Q: The target is a cupin domain-containing protein from Arenimonas, annotated as (S)-ureidoglycine aminohydrolase, and the binder is a nanobody.

Target: MSSPHVISLPVAVAHEESPVAADRVLSGEPVQSTWLEYADEGSGFYVGRWRCTPGKWRIAYTEQEYCLVLSGTSVLTAEDGTALTVRAGDAFVIPAGFRGTWEVLETTTKRFVIHEPAGGG

Starting nanobody: DVQLVESGGGLVQAGGSLRLSCAASGFSISSVSMYWGRQAPGKGREWVSGIGLSDDSAAYASSVKGRFTISRDNAKNTLYLQMNNLKPEDTALYYCARKSFGPGGKYYWGQGTQVTVSS

Here is the predicted structure of the unmutated complex.
């Protein structure tokens, strides 16, 4: 059996557009769009792009997520008030167990890589 | 808005087969990851199978691999789980779900359809 091949990510993929769930929204009317470029369900590994319009909402993570901001401005704030402002070119990791808020100040686009372990849930 | 409606469950003898369906509305199943989960009496929720954005990506829990097949029909916006060689330990309430990949994402799942496998 040969090893698997390198996968070139698609230039265009179908995307999903949805409002952030109203019970999590703290301000604004954020609408997010998602382009899923690669998914391996067995390992819980996902790669894609995301865009969201201004607003602020509560987030709680069971997954690990790498983000690279492509455009816009957002602020992530932890439960203890510690804030991280991110702009184009910034990269960061949201660890599993993180709780806090995401605020989009200027429409933000990012690339993401997500790992959610199987059986986590 | 987003709805997932499972059907096709029932009572079946061990060794038998069932095909579950999940009719989706409010989104296209071709553009998101979809999966099946189950919850047996007295147990936590168990991931069973998933299918990714590309139509040829499918994965299975080790307990069902080789017996269950996930598929979808994009024209009907419907996800399927073909279950063969059923065992009593497959008895559970089966849910389909979609995953949301935005920050603080949320799973959407239906009410479930009961599968009961008698020995």

How does this design sit on the target?

A: All structures and binding outcomes here are computed, not measured. Numbering runs sequentially along each chain. In CDR3, F101 nestles among target L36, Y46, F112 and I114, while P103 lies against target W50, W57, W102 and K110. R98 forms a salt bridge with target E16, and the G104 backbone hydrogen-bonds to target R24. From CDR1 and CDR2, V32 meets target E16, L53 meets target L36, and S33 and A59 meet target E41.

Q: Does K99V, in CDR3, favour or disfavour binding?

A: It disfavours predicted binding. The lysine only grazes target Y46, yet with valine the nanobody cannot be placed reliably. That light contact does not explain the loss.

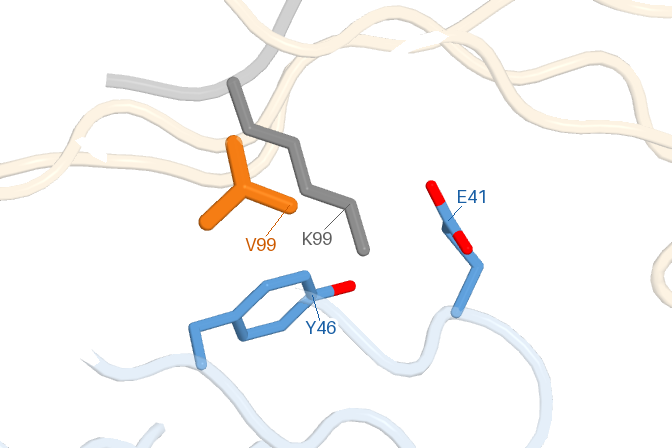
K99V is shown near target E41 and Y46, with the old side chain gray, the new one orange and target residues blue. Each close-up shows one of several predicted models, with close polar atoms joined by dashes; the text follows the consensus of the predictions, so the two can differ.

Q: Can K99M be regarded as beneficial?

A: No, it is predicted to be detrimental, and the pose is again uncertain. Methionine keeps much of lysine's length, so the two results suggest that the positive charge matters.

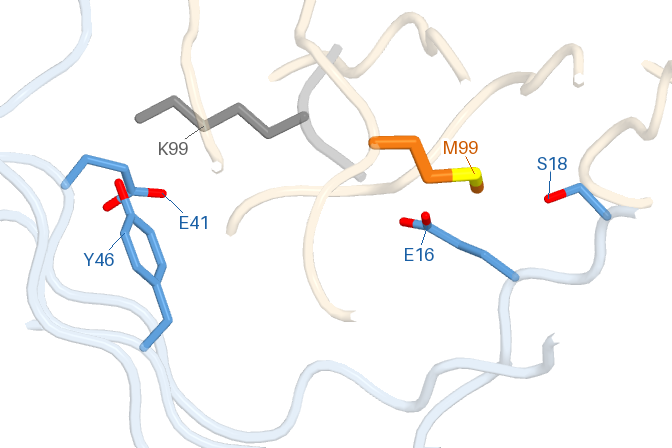
K99M is shown with target E16, S18, E41 and Y46.

Q: With L53T, in CDR2, is binding tightened or loosened?

A: Loosened, by the look of the prediction. Leucine rests on target L36, whereas the threonine variant finds no dependable pose. A shorter, more polar side chain probably covers that hydrophobic spot poorly.

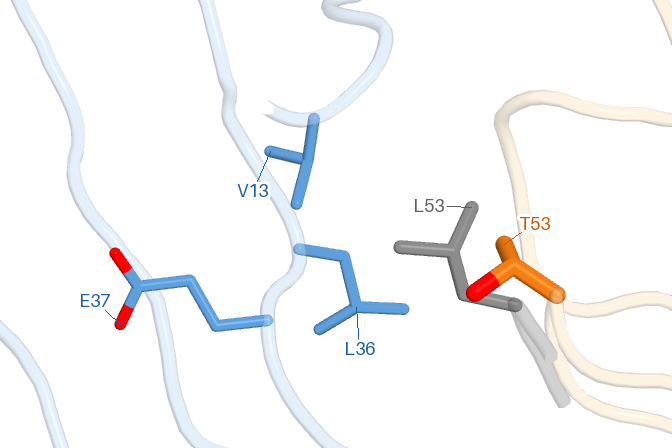
L53T is laid onto the earlier design's pose, beside target V13, L36 and E37.

Q: Is binding enhanced by G104A, in CDR3?

A: No, predicted binding is diminished. Glycine bonds to target R24 through its backbone, and alanine leaves the docking unresolved. Even a methyl group may crowd the site or restrict the loop's shape.

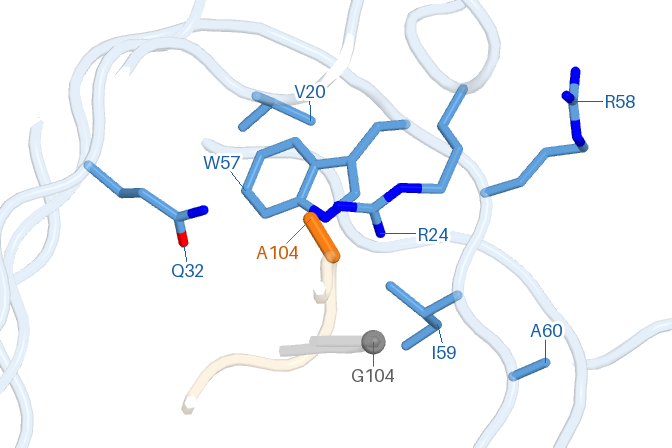
G104A is laid onto the earlier design's pose, near target R24, W57 and I59.

Q: Would you keep S57D, in CDR2, or drop it?

A: Keep it; predicted binding improves greatly, and it replaces the start as the best design so far. Serine has no lasting contact, but aspartate lies against target D40 and E41 and hydrogen-bonds to the E41 backbone. Binder L53 also gains target E37 and Y38. These gains apparently outweigh the repulsion between neighbouring acids.

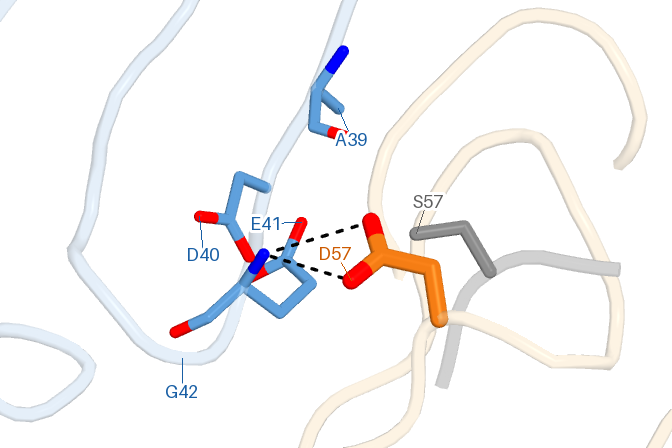
S57D is shown with target A39, D40, E41 and G42.

Q: Does adding V32T, in CDR1, favour or disfavour binding?

A: It favours modelled binding and is carried forward. Valine presses on target E16, while threonine merely brushes target L36. Removing a hydrophobic group from beside a charge may help, though the contacts offer no firm explanation.

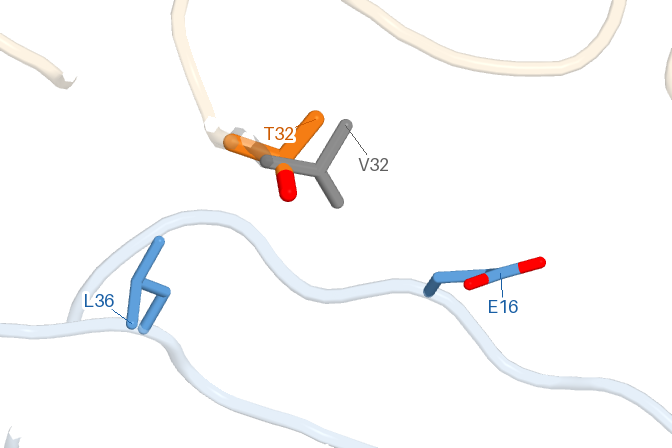
V32T is shown with target E16 and L36.

Q: Can K99R, in CDR3, be regarded as beneficial?

A: No, it is predicted to be inconsequential, so lysine stays. In the best design so far, K99 forms a salt bridge with target E116. Arginine preserves it and adds some packing, consistent with charge mattering more than exact shape.

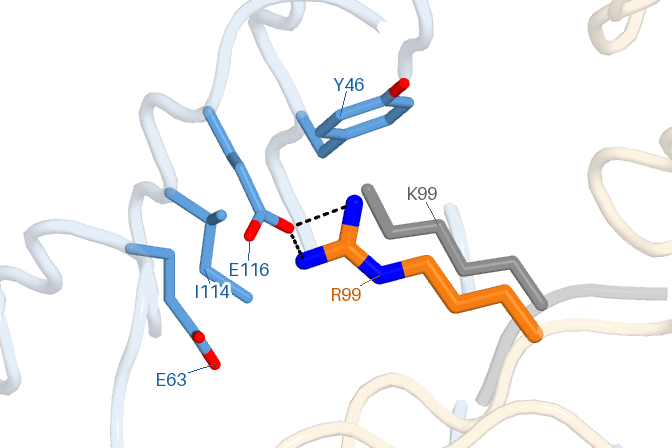
K99R is shown with target Y46, E63, I114 and E116.

Q: With R98V, also in CDR3, is binding tightened or loosened?

A: Greatly loosened, in the prediction. The salt bridge to target E16 disappears, valine finds no stable partner, and binder L53 slips off target Y38 and A39. A short, neutral side chain seems unable to replace arginine's reach and charge.

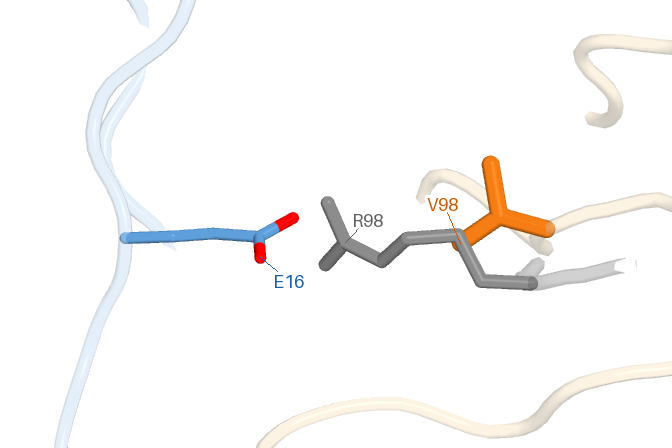
R98V is shown with target E16.

Q: Is binding enhanced by Y35L in CDR1 together with G104L in CDR3?

A: No, computed binding is sharply diminished. Y35 hydrogen-bonds to target E41 and Y46, and G104 to target R24, but the variant has no trustworthy placement. The lost hydroxyl, the added bulk in CDR3, or both could be responsible.

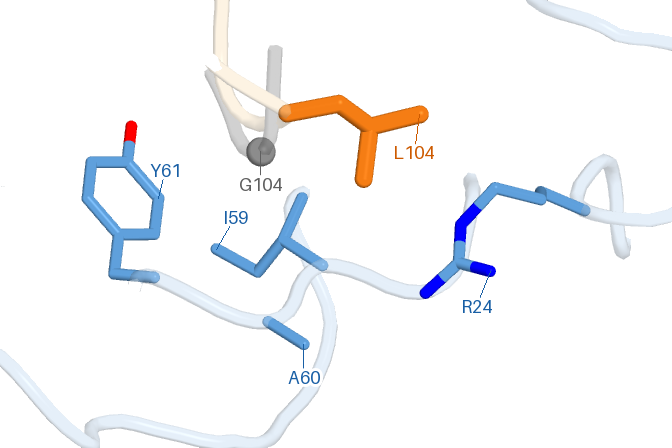
G104L is shown with target R24, I59, A60 and Y61.

Q: Would you keep F101I, in CDR3, or drop it?

A: Drop it; predicted binding suffers badly. Isoleucine retains target F112 and gains a backbone hydrogen bond to target T34, but gives up target L36, Y46 and I114. The broad aromatic ring probably fills this hydrophobic patch better than a branched chain can.

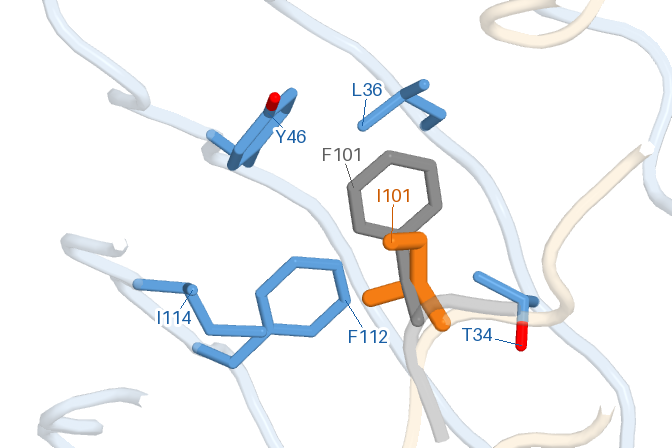
F101I is shown with target T34, L36, Y46, F112 and I114.

Q: Does S31V in CDR1, paired with R98N in CDR3, favour or disfavour binding?

A: The pair strongly disfavours predicted binding. Valine firms up a faint contact with target A14, but asparagine loses the bridge to target E16, and binder L53 loses target E37 and A39. The resemblance to R98V points to the missing arginine, although this step does not separate the changes.

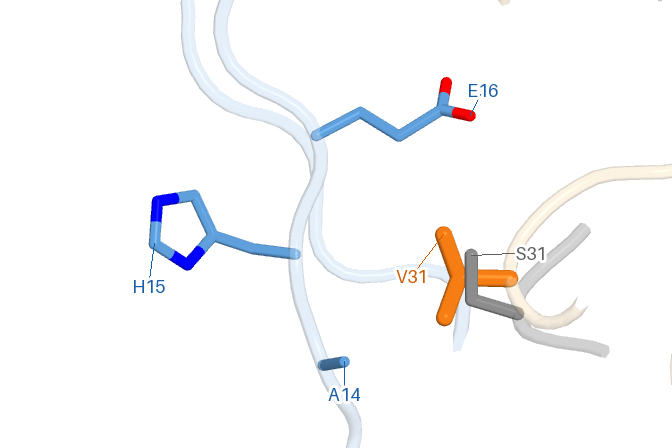
S31V is shown with target A14, H15 and E16.

Q: Can G104T, in CDR3, be regarded as beneficial?

A: No, it is predicted to be highly detrimental. Where glycine holds target R24, threonine yields no convincing pose. Together with G104A, this suggests that the loop needs glycine's small size or backbone freedom.

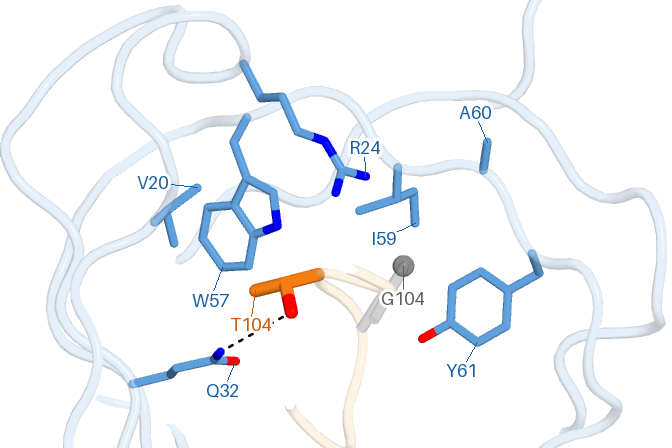
G104T is shown near target R24, W57, I59 and Y61.

Q: With D57H, in CDR2, is binding tightened or loosened?

A: Loosened, as modelled. Histidine only skims target Y38, A39 and E41, without aspartate's hydrogen bond to the E41 backbone. Binder S31 gains target A14, while L53 loses target A39. A compact hydrogen-bond acceptor appears to fit best here, despite its charge.

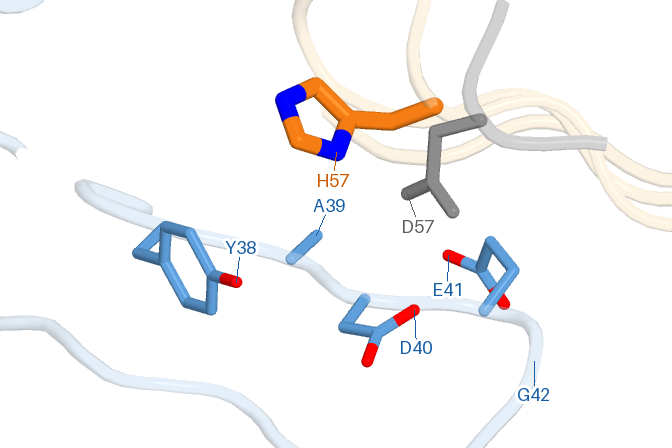
D57H is shown with target Y38, A39, D40, E41 and G42.

Q: Is binding enhanced by S31I, in CDR1?

A: No, predicted binding is essentially unaltered, and the change is not kept. Serine lightly touches target A14 and L36, whereas isoleucine leans on target H15 and E16. Extra contact is not automatically an advantage.

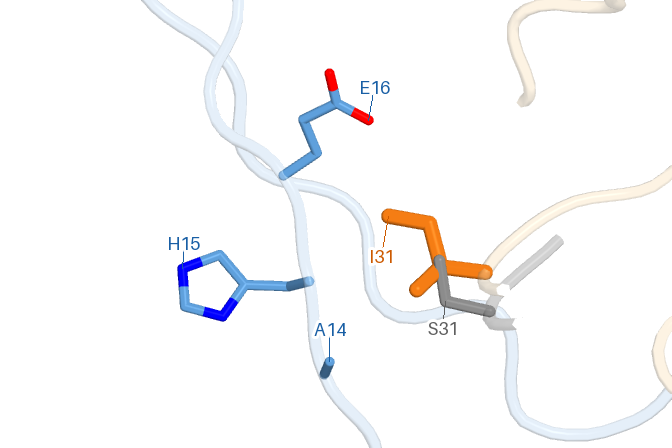
S31I is shown with target A14, H15 and E16.

Q: Would you keep or drop S31V in CDR1 combined with S100D in CDR3?

A: Keep both; predicted binding improves greatly, giving a new best design so far. Valine settles against target A14. Where S100 hardly reaches target Q32, aspartate hydrogen-bonds to it and forms a salt bridge with target R24. Binder L53 loses target A39, and F101 loses target I114. The new charge pair is a plausible contributor, but neither change is tested alone.

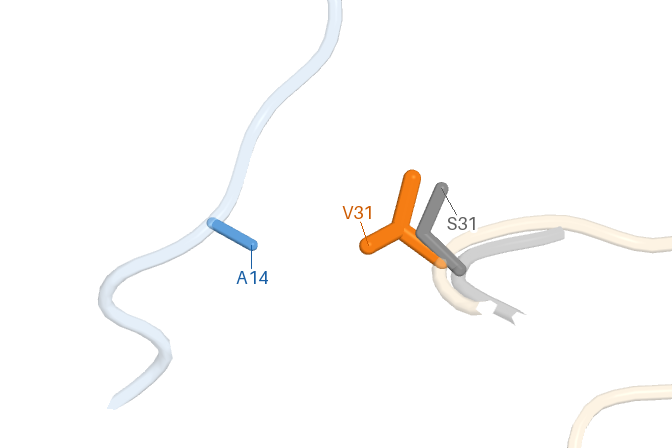
S31V is shown with target A14.

Q: Does S33Y, in CDR1, favour or disfavour binding?

A: It strongly disfavours computed binding. Tyrosine trades serine's hydrogen bond to target E41 for contact with target L36 and A39. Binder V31 gains target H15 and E16, but L53 loses target E37 and Y38, and framework W47 loses target G119. The large ring seems to push the interface out of position.

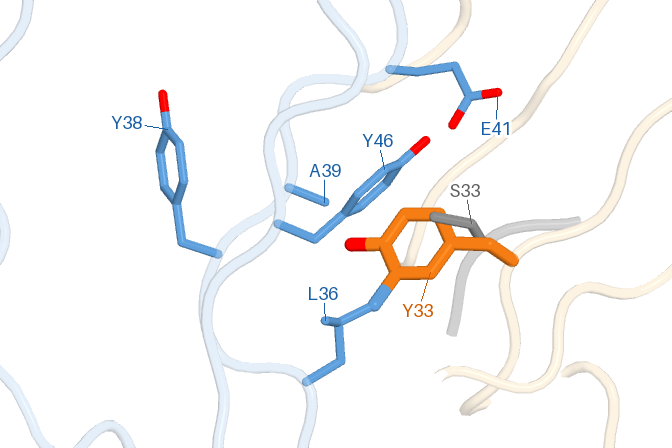
S33Y is shown with target L36, Y38, A39, E41 and Y46.

Q: Can D100T with G102M, both in CDR3, be regarded as beneficial?

A: No, the pair is predicted to be very detrimental. Methionine lies against target S18 and Q32, where glycine makes little contact. However, threonine forfeits aspartate's bonds to target R24 and Q32, and binder P103 loses target K110. Lost polar bonds and added bulk could each contribute.

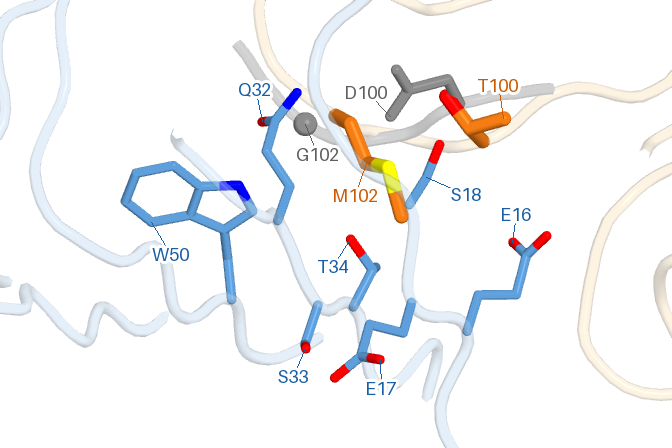
G102M and D100T are shown near target E16, S18, Q32, T34 and W50.

Q: With G50E in CDR2 and Y107T in CDR3, is binding tightened or loosened?

A: Much loosened, according to the prediction. Glycine scarcely meets target E41, while glutamate presses a like charge against it. Binder Y35 loses its bonds to target E41 and Y46, which K99 takes up. Threonine also surrenders most of tyrosine's contact with target G121. Repulsion and crowding are plausible causes, but either change may carry the cost.

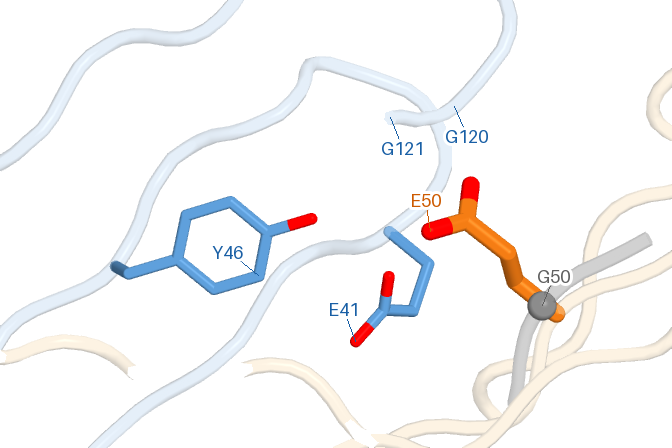
G50E is shown with target E41, Y46, G120 and G121.

Q: Which design is best overall?

A: The one carrying S31V, V32T, S57D and S100D. It is predicted to bind far better than the start, with a confidently modelled interface.

Final nanobody: DVQLVESGGGLVQAGGSLRLSCAASGFSISVTSMYWGRQAPGKGREWVSGIGLSDDDAAYASSVKGRFTISRDNAKNTLYLQMNNLKPEDTALYYCARKDFGPGGKYYWGQGTQVTVSS

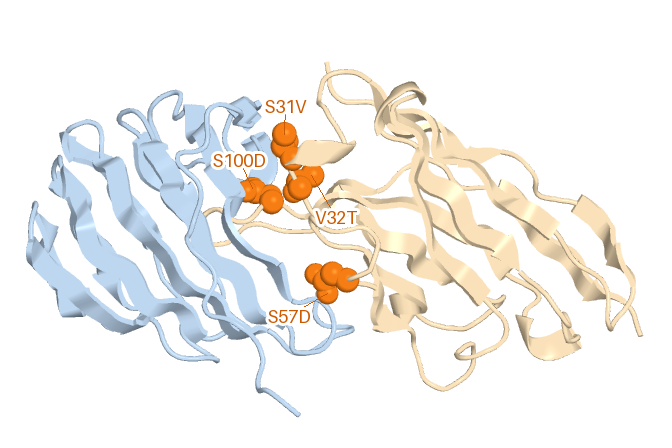
The final complex shows the target in pale blue and the binder in pale orange, with side chains that differ from the start as orange spheres.

Q: What does this target want from a binder?

A: The predictions favour a CDR3 with complementary charges: R98 for target E16, lysine or arginine at 99 for target E116, and D100 for target R24. They also favour aromatic F101 on the hydrophobic patch and glycine at 104. P103 sits among the target's tryptophans, though it is never varied.

Around target E41, the favoured design offers hydrogen bonds from small S33, the Y35 hydroxyl and D57. Hydrophobic L53 covers target L36 to Y38, threonine is preferred to valine at binder position 32, and position 31 appears tolerant.

The predictions argue against neutralising binder positions 98 or 99, shrinking 53 or 101, and adding bulk at 33 or 104. An acid near target E41 needs judging by its geometry: D57 gains a backbone hydrogen bond, whereas the variant containing E50 loses existing bonds.